Side-chain replacements in a nanobody designed against a DUF1425 protein

The surface covered by the nanobody consisted mainly of β-strands and their adjoining loops, where exposed backbone and hydrophobic side chains lay among polar and charged ones. It belonged to a DUF1425 domain-containing protein from Acidobacteriota. All structures and effects on binding described here came from computation rather than experiment.

The target sequence was: MQFQKAAALFLLLIALAGCRSRYIATTITNDTASPVSVVQVDYPSASFGTQSLAPGQTFSYRFKIQGSGLVKMTWLTADRKEMHANGPTLSEGQEGQLAIHLRANADPTFAFTSINGR

The starting nanobody sequence was: QVQLVESGGGLVQPGGSLRLSCAASGFTFSPDSPYFLGWFRQAPGQGLEAVAAITTALSSTYYADSVKGRFTISRDNSKNTLYLQMNSLRAEDTAVYYCAAVGGQFGTDPESFDYWGQGTLVTVSS

Co-folded model of the target and the binder:
């Protein structure tokens, strides 16, 4: 078997393995005593959310990470005030869990836990 | 029954403009009954790509990086119609464009959307 043919096959297999999509598993929990609505998270490759989130309720969404940038969040309070918060900056190639907690009279918390260092 | 009907596609030269419309029926664009509305596209041989999205209640929008600064999503709640203004069109914008909507949990992943239009073809060519 020629050396060049074996090397070409090996490089092809590496390229295919390196093309898999990477995802961030996101949870949003309303730790307040009031319902919120139109909860939306924005990232360069994705936008997602839920129309309502009751006290104590958790919404879950898994988004594909493409590009690097800031996680942004918006929601409406029970009295229909539009709220905004900035989360962490994430990088293309990261995988893991992003846990978001809405809090009374404080900014939301954002906690990112990476899987396998990427 | 929820229906979404796109219009406004066609043939346009590079650098040109088109405005797509999506007339919705079976639900109402309202801050009190929020929906997530989106434009998707599928180029030949490609998967679906989220282009832009907007809610009926918030002021915020989503745009894919490939269209930022060139495309504008908007809605007219009184006409129950979603729009996509496409400026500075390029050959790579050639695709079938779909209007989509969802009334619950949402995301720009195509699987998040419950309702889809039939699509309208946009061809950008000399």
């Amino acid at each position: 078997m020629q050396f060049q043919k074996a090397a070409a096959l090996f490089l092809l297999l590496i390229a295919l393995a390196g093309c898999r999509s990477r995802y961030i598993a996101t949870t949003i929990t309303n730790d307040t005593a009031s319902p919120v609505s139109v909860v939306q998270v924005d990232y360069p490759s994705a936008s997602f959310g839920t129309q309502s989130l009751a006290p104590g309720q958790t919404f879950s969404y898994r988004f594909k990470i493409q590009g690097s940038g800031l996680v942004k969040m918006t929601w409406l309070t029970a009295d229909r005030k539009e709220m905004h918060a900035n989360g962490p900056t994430l990088s293309e190639g990261q995988e893991g869990q992003l846990a978001i907690h809405l809090r009374a009279n404080a900014d939301p918390t954002f906690a990112f836990t990476s899987i396998n260092g990427r | 029954q929820v229906q979404l009907v796109e219009s406004g596609g066609g043939l346009v030269q590079p650098g040109g403009s088109l405005r797509l419309s999506c007339a919705a029926s079976g639900f109402t664009f309202s801050p009190d009954s929020p929906y997530f509305l989106g434009w998707f596209r599928q180029a030949p041989g490609q998967g679906l790509e989220a282009v832009a999205a907007i809610t009926t209640a918030l002021s915020s929008t989503y745009y894919a990086d490939s269209v930022k600064g060139r495309f504008t999503i908007s809605r007219d709640n009184s006409k129950n119609t979603l729009y996509l203004q496409m400026n500075s069109l390029r050959a790579e914008d050639t695709a079938v464009y779909y209007c989509a909507a969802v009334g619950g949990q949402f995301g720009t992943d195509p699987e998040s959307f419950d309702y889809w239009g039939q699509g309208t073809l946009v061809t950008v060519s000399s």

Residues were numbered sequentially along each chain, not by an antibody scheme. In the starting model, CDR1 reached target V38, Q51 and R80, CDR2 covered V38, L76, E82 and the stretch from P44 to S47, and CDR3 paired its backbone with S47 and G49. Each mutant was made from, and compared with, the best design so far, called the template.

The first mutant combined P31I in CDR1 with S59T in CDR2. The proline had only grazed target R80, and the serine target E82. The modelled interaction became stronger, and both replacements entered the template. I31 now rested against R80, while T59 formed a hydrogen bond to E82. Isoleucine plausibly offered more surface to the arginine's aliphatic stem, and branching may have oriented the threonine hydroxyl, but their contributions could not be separated.

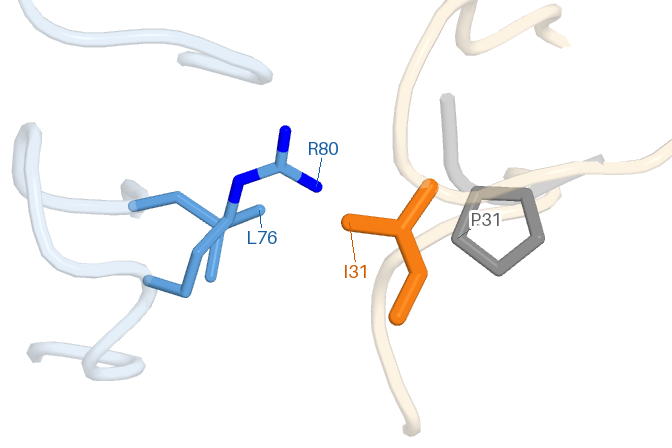
P31I is shown near target L76 and R80, with the old side chain in gray, the new one in orange and target residues in blue. The close-ups each come from a single predicted structure, whose polar contacts are dashed; the text counts only contacts that most of the models share.

In CDR3, D109N replaced an aspartate that was hydrogen-bonded to target Y61. Predicted binding was essentially unchanged, so the template kept D109. The asparagine preserved the bond, added another through its backbone and lay against the tyrosine. The negative charge therefore seemed dispensable, and the extra contacts brought no evident gain.

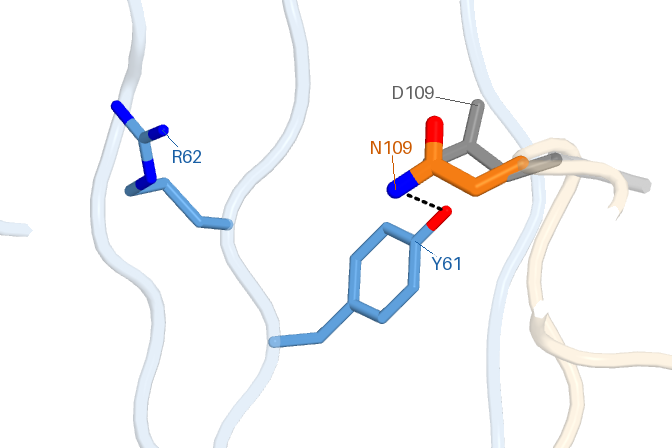
D109N is shown beside target Y61 and R62.

Y35R altered a CDR1 tyrosine that had only marginal contact with target Q51. The modelled interaction weakened sharply, and the nanobody could no longer be placed reliably. So slight a contact did not explain the loss, although the aromatic ring may have supported the binder's own loops.

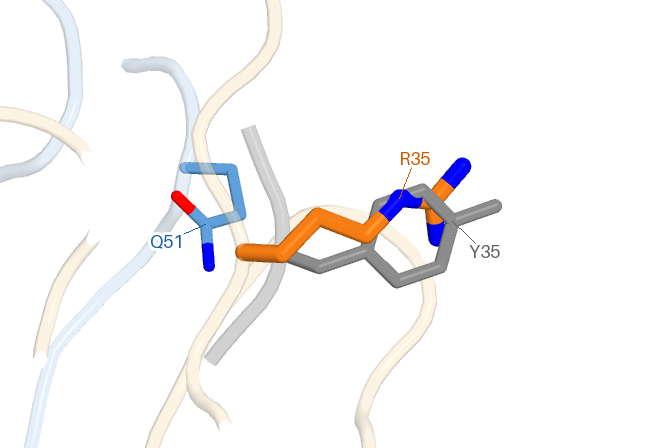
Y35R is shown near target Q51, with the mutant laid onto the template's pose.

D109R reversed the charge of the binder aspartate that bonded to target Y61. The computed interaction stayed about as strong, and the replacement was not retained. Arginine merely brushed target Y61 and R62. Since the hydrogen bond went without apparent cost, this side chain probably contributed little.

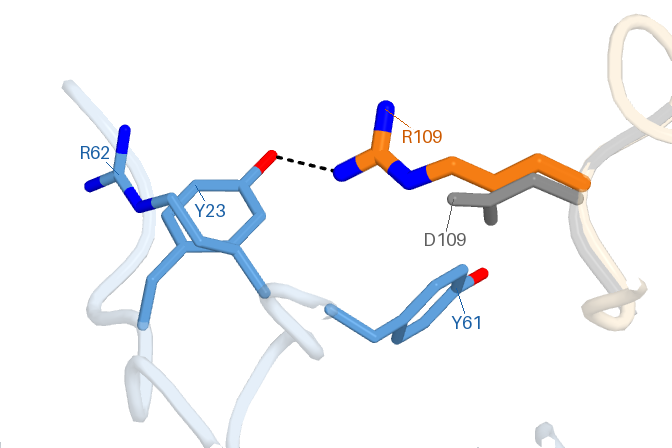
D109R is shown with target Y23, Y61 and R62.

Y62L exchanged the CDR2 tyrosine lying against target A46 and S47 for leucine. The result was a weaker modelled interaction, with no dependable binding arrangement. Leucine retained hydrophobic character but lacked the flat ring and hydroxyl, suggesting that hydrophobicity alone did not suffice here.

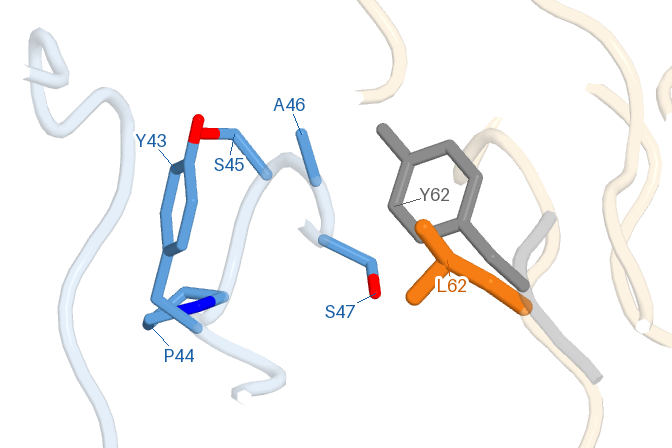
Y62L is shown along target residues Y43 to S47.

The next mutant carried Y62Q, F106E, T108N and D109S. In the template, Y62 contacted target A46 and S47, F106 covered Q40 and F48 to Q51, and D109 bonded to Y61. The backbones of F106 and T108 also paired with target G49 and S47, respectively. Predicted binding fell steeply, and no trustworthy pose emerged. Putting a carboxylate in place of a well-packed ring was a plausible cause, but the loss could not be assigned to one replacement.

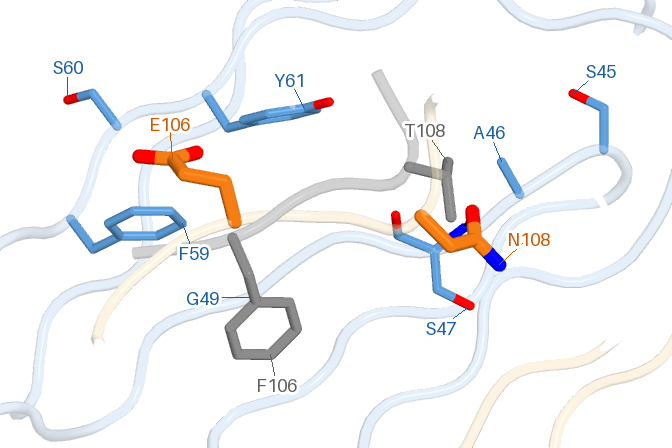
F106E and T108N are shown with target S45 to S47, G49 and F59 to Y61.

F36Y in CDR1 was paired with T55F in CDR2. F36 had sat just within reach of target Q40, S47 and Q51, and T55 had leaned on V38. Together they made the modelled interaction much weaker and left the binder's position uncertain. Both enlarged a side chain, so crowding at either site may have been responsible.

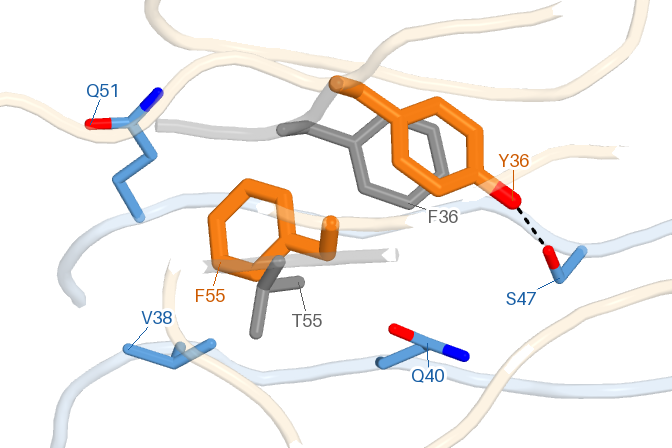
T55F and F36Y are shown with target V38, Q40, S47 and Q51.

G103R placed arginine at a CDR3 glycine that scarcely met target Q51. The modelled interaction strengthened, and this mutant became the template. R103 itself still only skimmed Q51, but in CDR2, T59 gained packing and a backbone hydrogen bond with target E82, and S60 bonded to target D42. The benefit thus appeared indirect, perhaps because a less flexible CDR3 seated the nanobody differently.

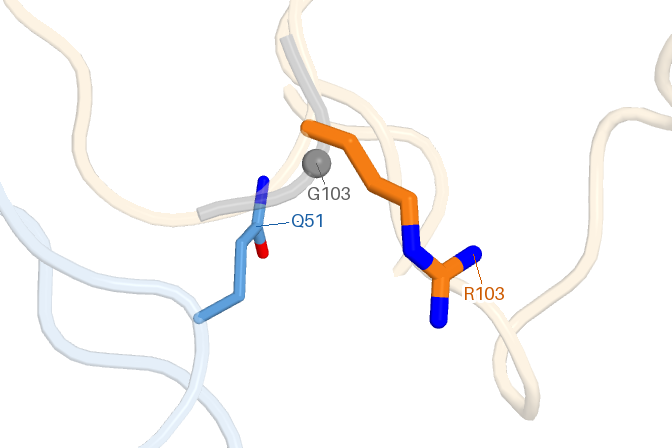
G103R is shown next to target Q51.

P34R, L58I, Y62R and G104S were then introduced together. P34 had contacted target V38 and Q51, and L58 had nestled among V38, T74, L76 and E82. Y62 had covered S45 to S47 while bonding to the P44 backbone, and G104 had paired backbones with Q51. A far weaker interaction was predicted, without a credible pose. The arginines may have fitted poorly where compact rings had lain, though the other replacements could also have contributed.

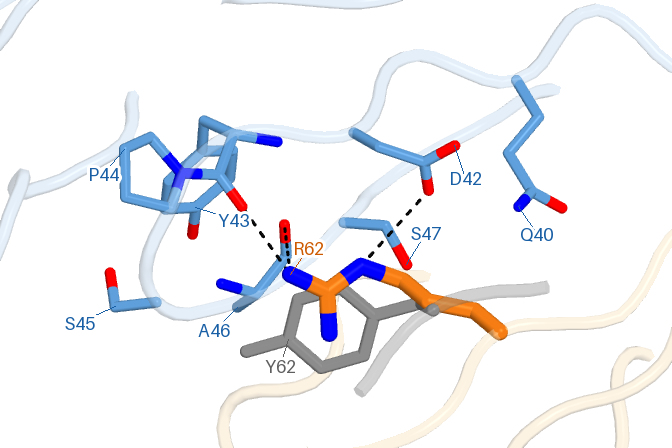
Y62R is shown with target Q40 and D42 to S47.

Another mutant combined D32Q, F36H, S60D and G104Q. D32 had formed a salt bridge with target R80, F36 had lightly touched Q40, S47 and Q51, S60 had bonded to D42 and T74, and G104 to the Q51 backbone. The modelled interaction lost much of its strength, and the complex was poorly defined. D32Q removed a favorable charge and S60D put an acid beside target D42, both likely penalties, although neither was tested alone.

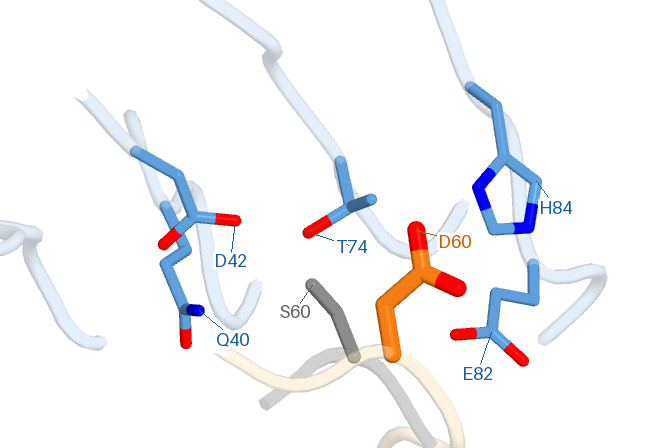
S60D is shown among target Q40, D42, T74, E82 and H84.

Y62Q was next made by itself, replacing the tyrosine that covered target S45 to S47 and bonded to the P44 backbone. Computed binding became much weaker, and no reliable placement was found. Glutamine could form hydrogen bonds, but its flexible chain presumably could not substitute for a broad, rigid ring.

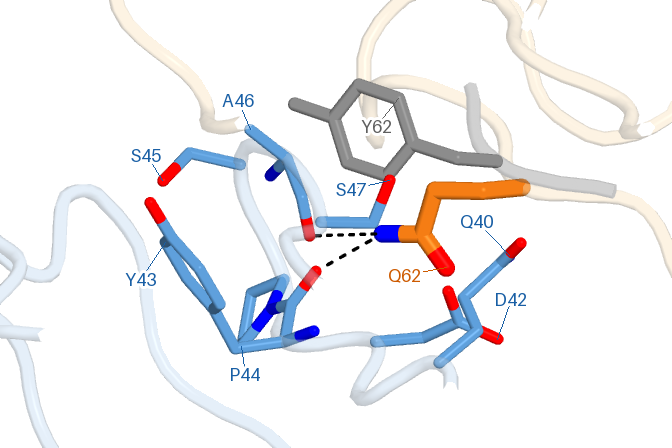
Y62Q is shown beside target Q40 and D42 to S47.

Within CDR1, T28S accompanied F36Y. T28 had no persistent target contact, and F36 only glancing ones with Q40, S47 and Q51. The pair weakened the modelled interaction, even though Y36 gained a hydrogen bond to target S47. The contacts did not explain this result. Burying the hydroxyl may have cost more than the bond returned, or T28S may have affected the loop.

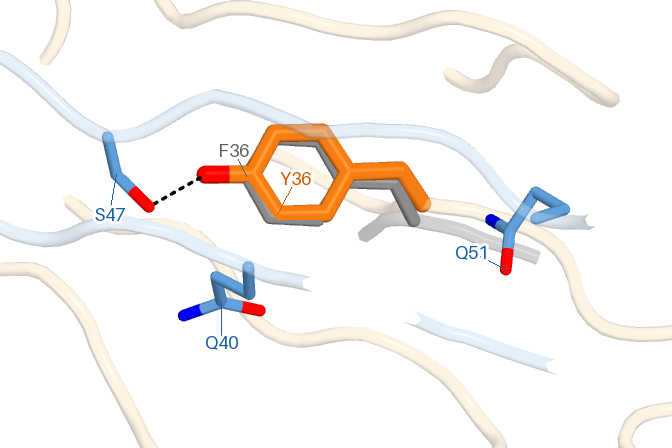
F36Y is shown with target Q40, S47 and Q51.

Y62H substituted another aromatic residue for the binder tyrosine spanning target P44 to S47. The predicted interaction was greatly weakened. Histidine still lay against A46 and S47 but lost S45 and the bond to P44. Elsewhere, binder T55 gained contact with V38, whereas I31 lost L76 and T59 lost its packing and backbone bond with E82. The smaller, more polar ring apparently lacked tyrosine's reach, with effects that spread across the interface.

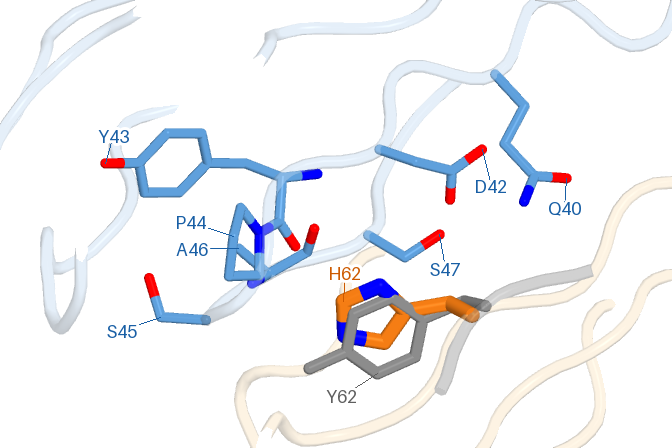
Y62H is shown against target Q40 and D42 to S47.

T61P in CDR2 was combined with F106W, E111D and D114A in CDR3. T61 had grazed target D42, F106 had covered Q40 and F48 to Q51, and neither acidic residue had a lasting target contact. The modelled interaction grew stronger, and all four were carried forward. W106 kept F48 to Q51 and the backbone pairing with G49, while exchanging Q40 for V38. P61 remained marginal, and D111 and A114 made no stable contact. Binder G104 gained a further bond to Q51, although T59 lost its packing with E82, S60 its bond to D42 and Y62 its contact with S45. The larger indole reaching a hydrophobic valine offered a plausible explanation, but loop stiffening by proline or the reduced negative charge could also have mattered.

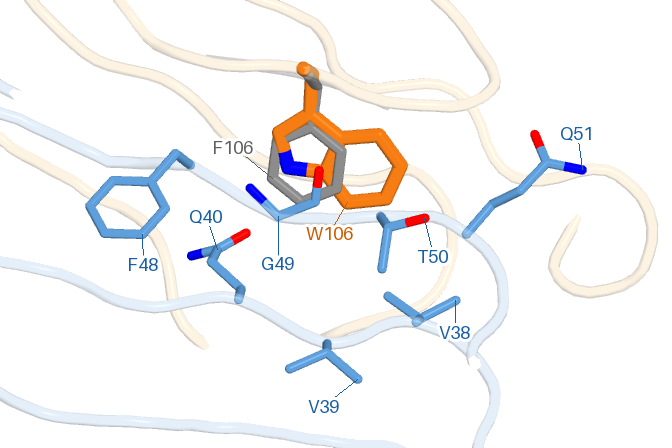
F106W is shown with target V38 to Q40 and F48 to Q51.

Y62E replaced a tyrosine that now rested on target D42, A46 and S47 and bonded to the backbones of P44 and A46. The computed interaction weakened markedly. Glutamate kept contact with A46 and S47 and formed hydrogen bonds to S47, but sat close to the like charge of D42. The pose shifted, bringing binder W106 against Q40 and S112 against Y61, while I31 and D32 lost R80 and P34 lost V38. Repulsion probably compounded the loss of the ring.

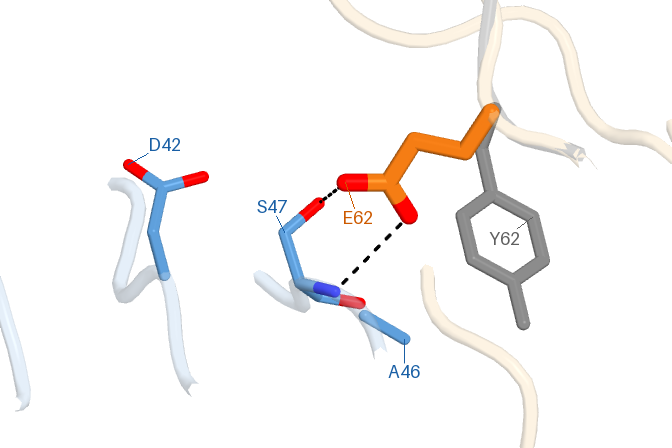
Y62E is shown with target D42, A46 and S47, with the template laid onto the mutant's pose.

L58N, G104Q, Q105S and W106L were made together. L58 had contacted target V38, Q40, T74, L76 and E82, and the G104 backbone had bonded to T50 and Q51. Q105 had rested on F59, and W106 on V38 and F48 to Q51. Modelled binding was far weaker, and the mutant had no well-defined pose. Reduced hydrophobic surface and a lost glycine conformation were both plausible causes that could not be told apart.

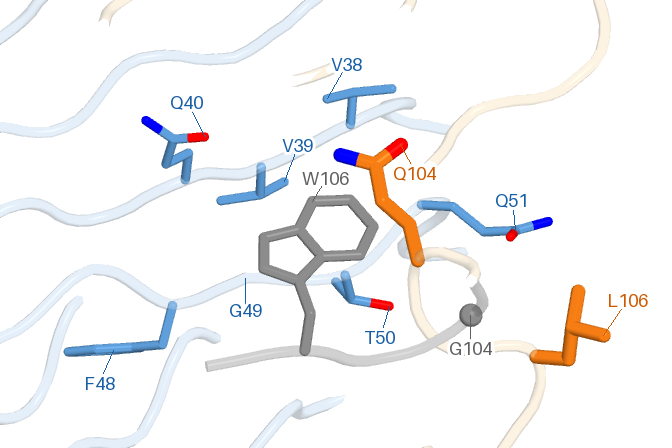
W106L and G104Q are shown near target V38 to Q40 and F48 to Q51, with the mutant laid onto the template's pose.

The best design overall carried P31I, S59T, T61P, G103R, F106W, E111D and D114A. Its modelled interaction was far stronger than that of the starting nanobody, although the interface was predicted with only moderate confidence.

Its sequence was: QVQLVESGGGLVQPGGSLRLSCAASGFTFSIDSPYFLGWFRQAPGQGLEAVAAITTALTSPYYADSVKGRFTISRDNSKNTLYLQMNSLRAEDTAVYYCAAVRGQWGTDPDSFAYWGQGTLVTVSS

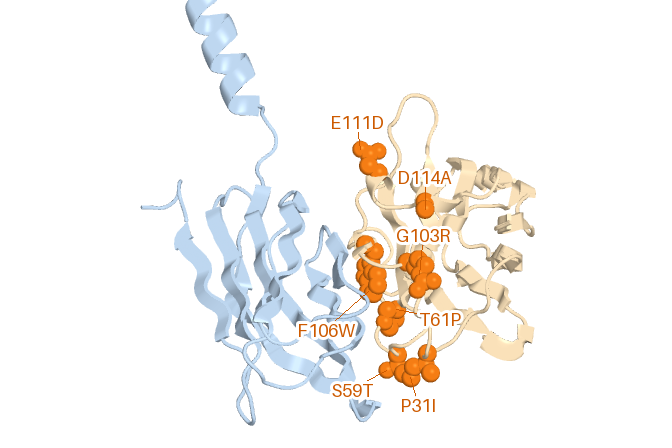
The final complex is shown with the target in pale blue, the binder in pale orange and side chains differing from the start as orange spheres.

Taken together, the predictions favored a binder that followed target P44 to Q51 with aromatic rings and backbone hydrogen bonds. The clearest preference was for tyrosine at binder position 62, where leucine, glutamine, histidine and glutamate each weakened predicted binding. In CDR3, the favored arrangement had a large aromatic residue at 106, backbone pairing through G104, W106 and T108, and Q105 against target F59. Arginine was preferred to glycine at 103, whereas 109 tolerated acidic, neutral and basic side chains.

On the neighboring strands, the favored design set nonpolar I31, P34 and L58 against target V38, L76 and R80, with D32 paired to R80 and T59 bonded to E82, although support for these came from contacts and combined replacements. The predictions argued against arginine in place of binder Y35 and, less directly, against acidic residues near target D42 or added bulk at binder positions 36 and 55. A new hydrogen bond alone was no assurance of stronger predicted binding.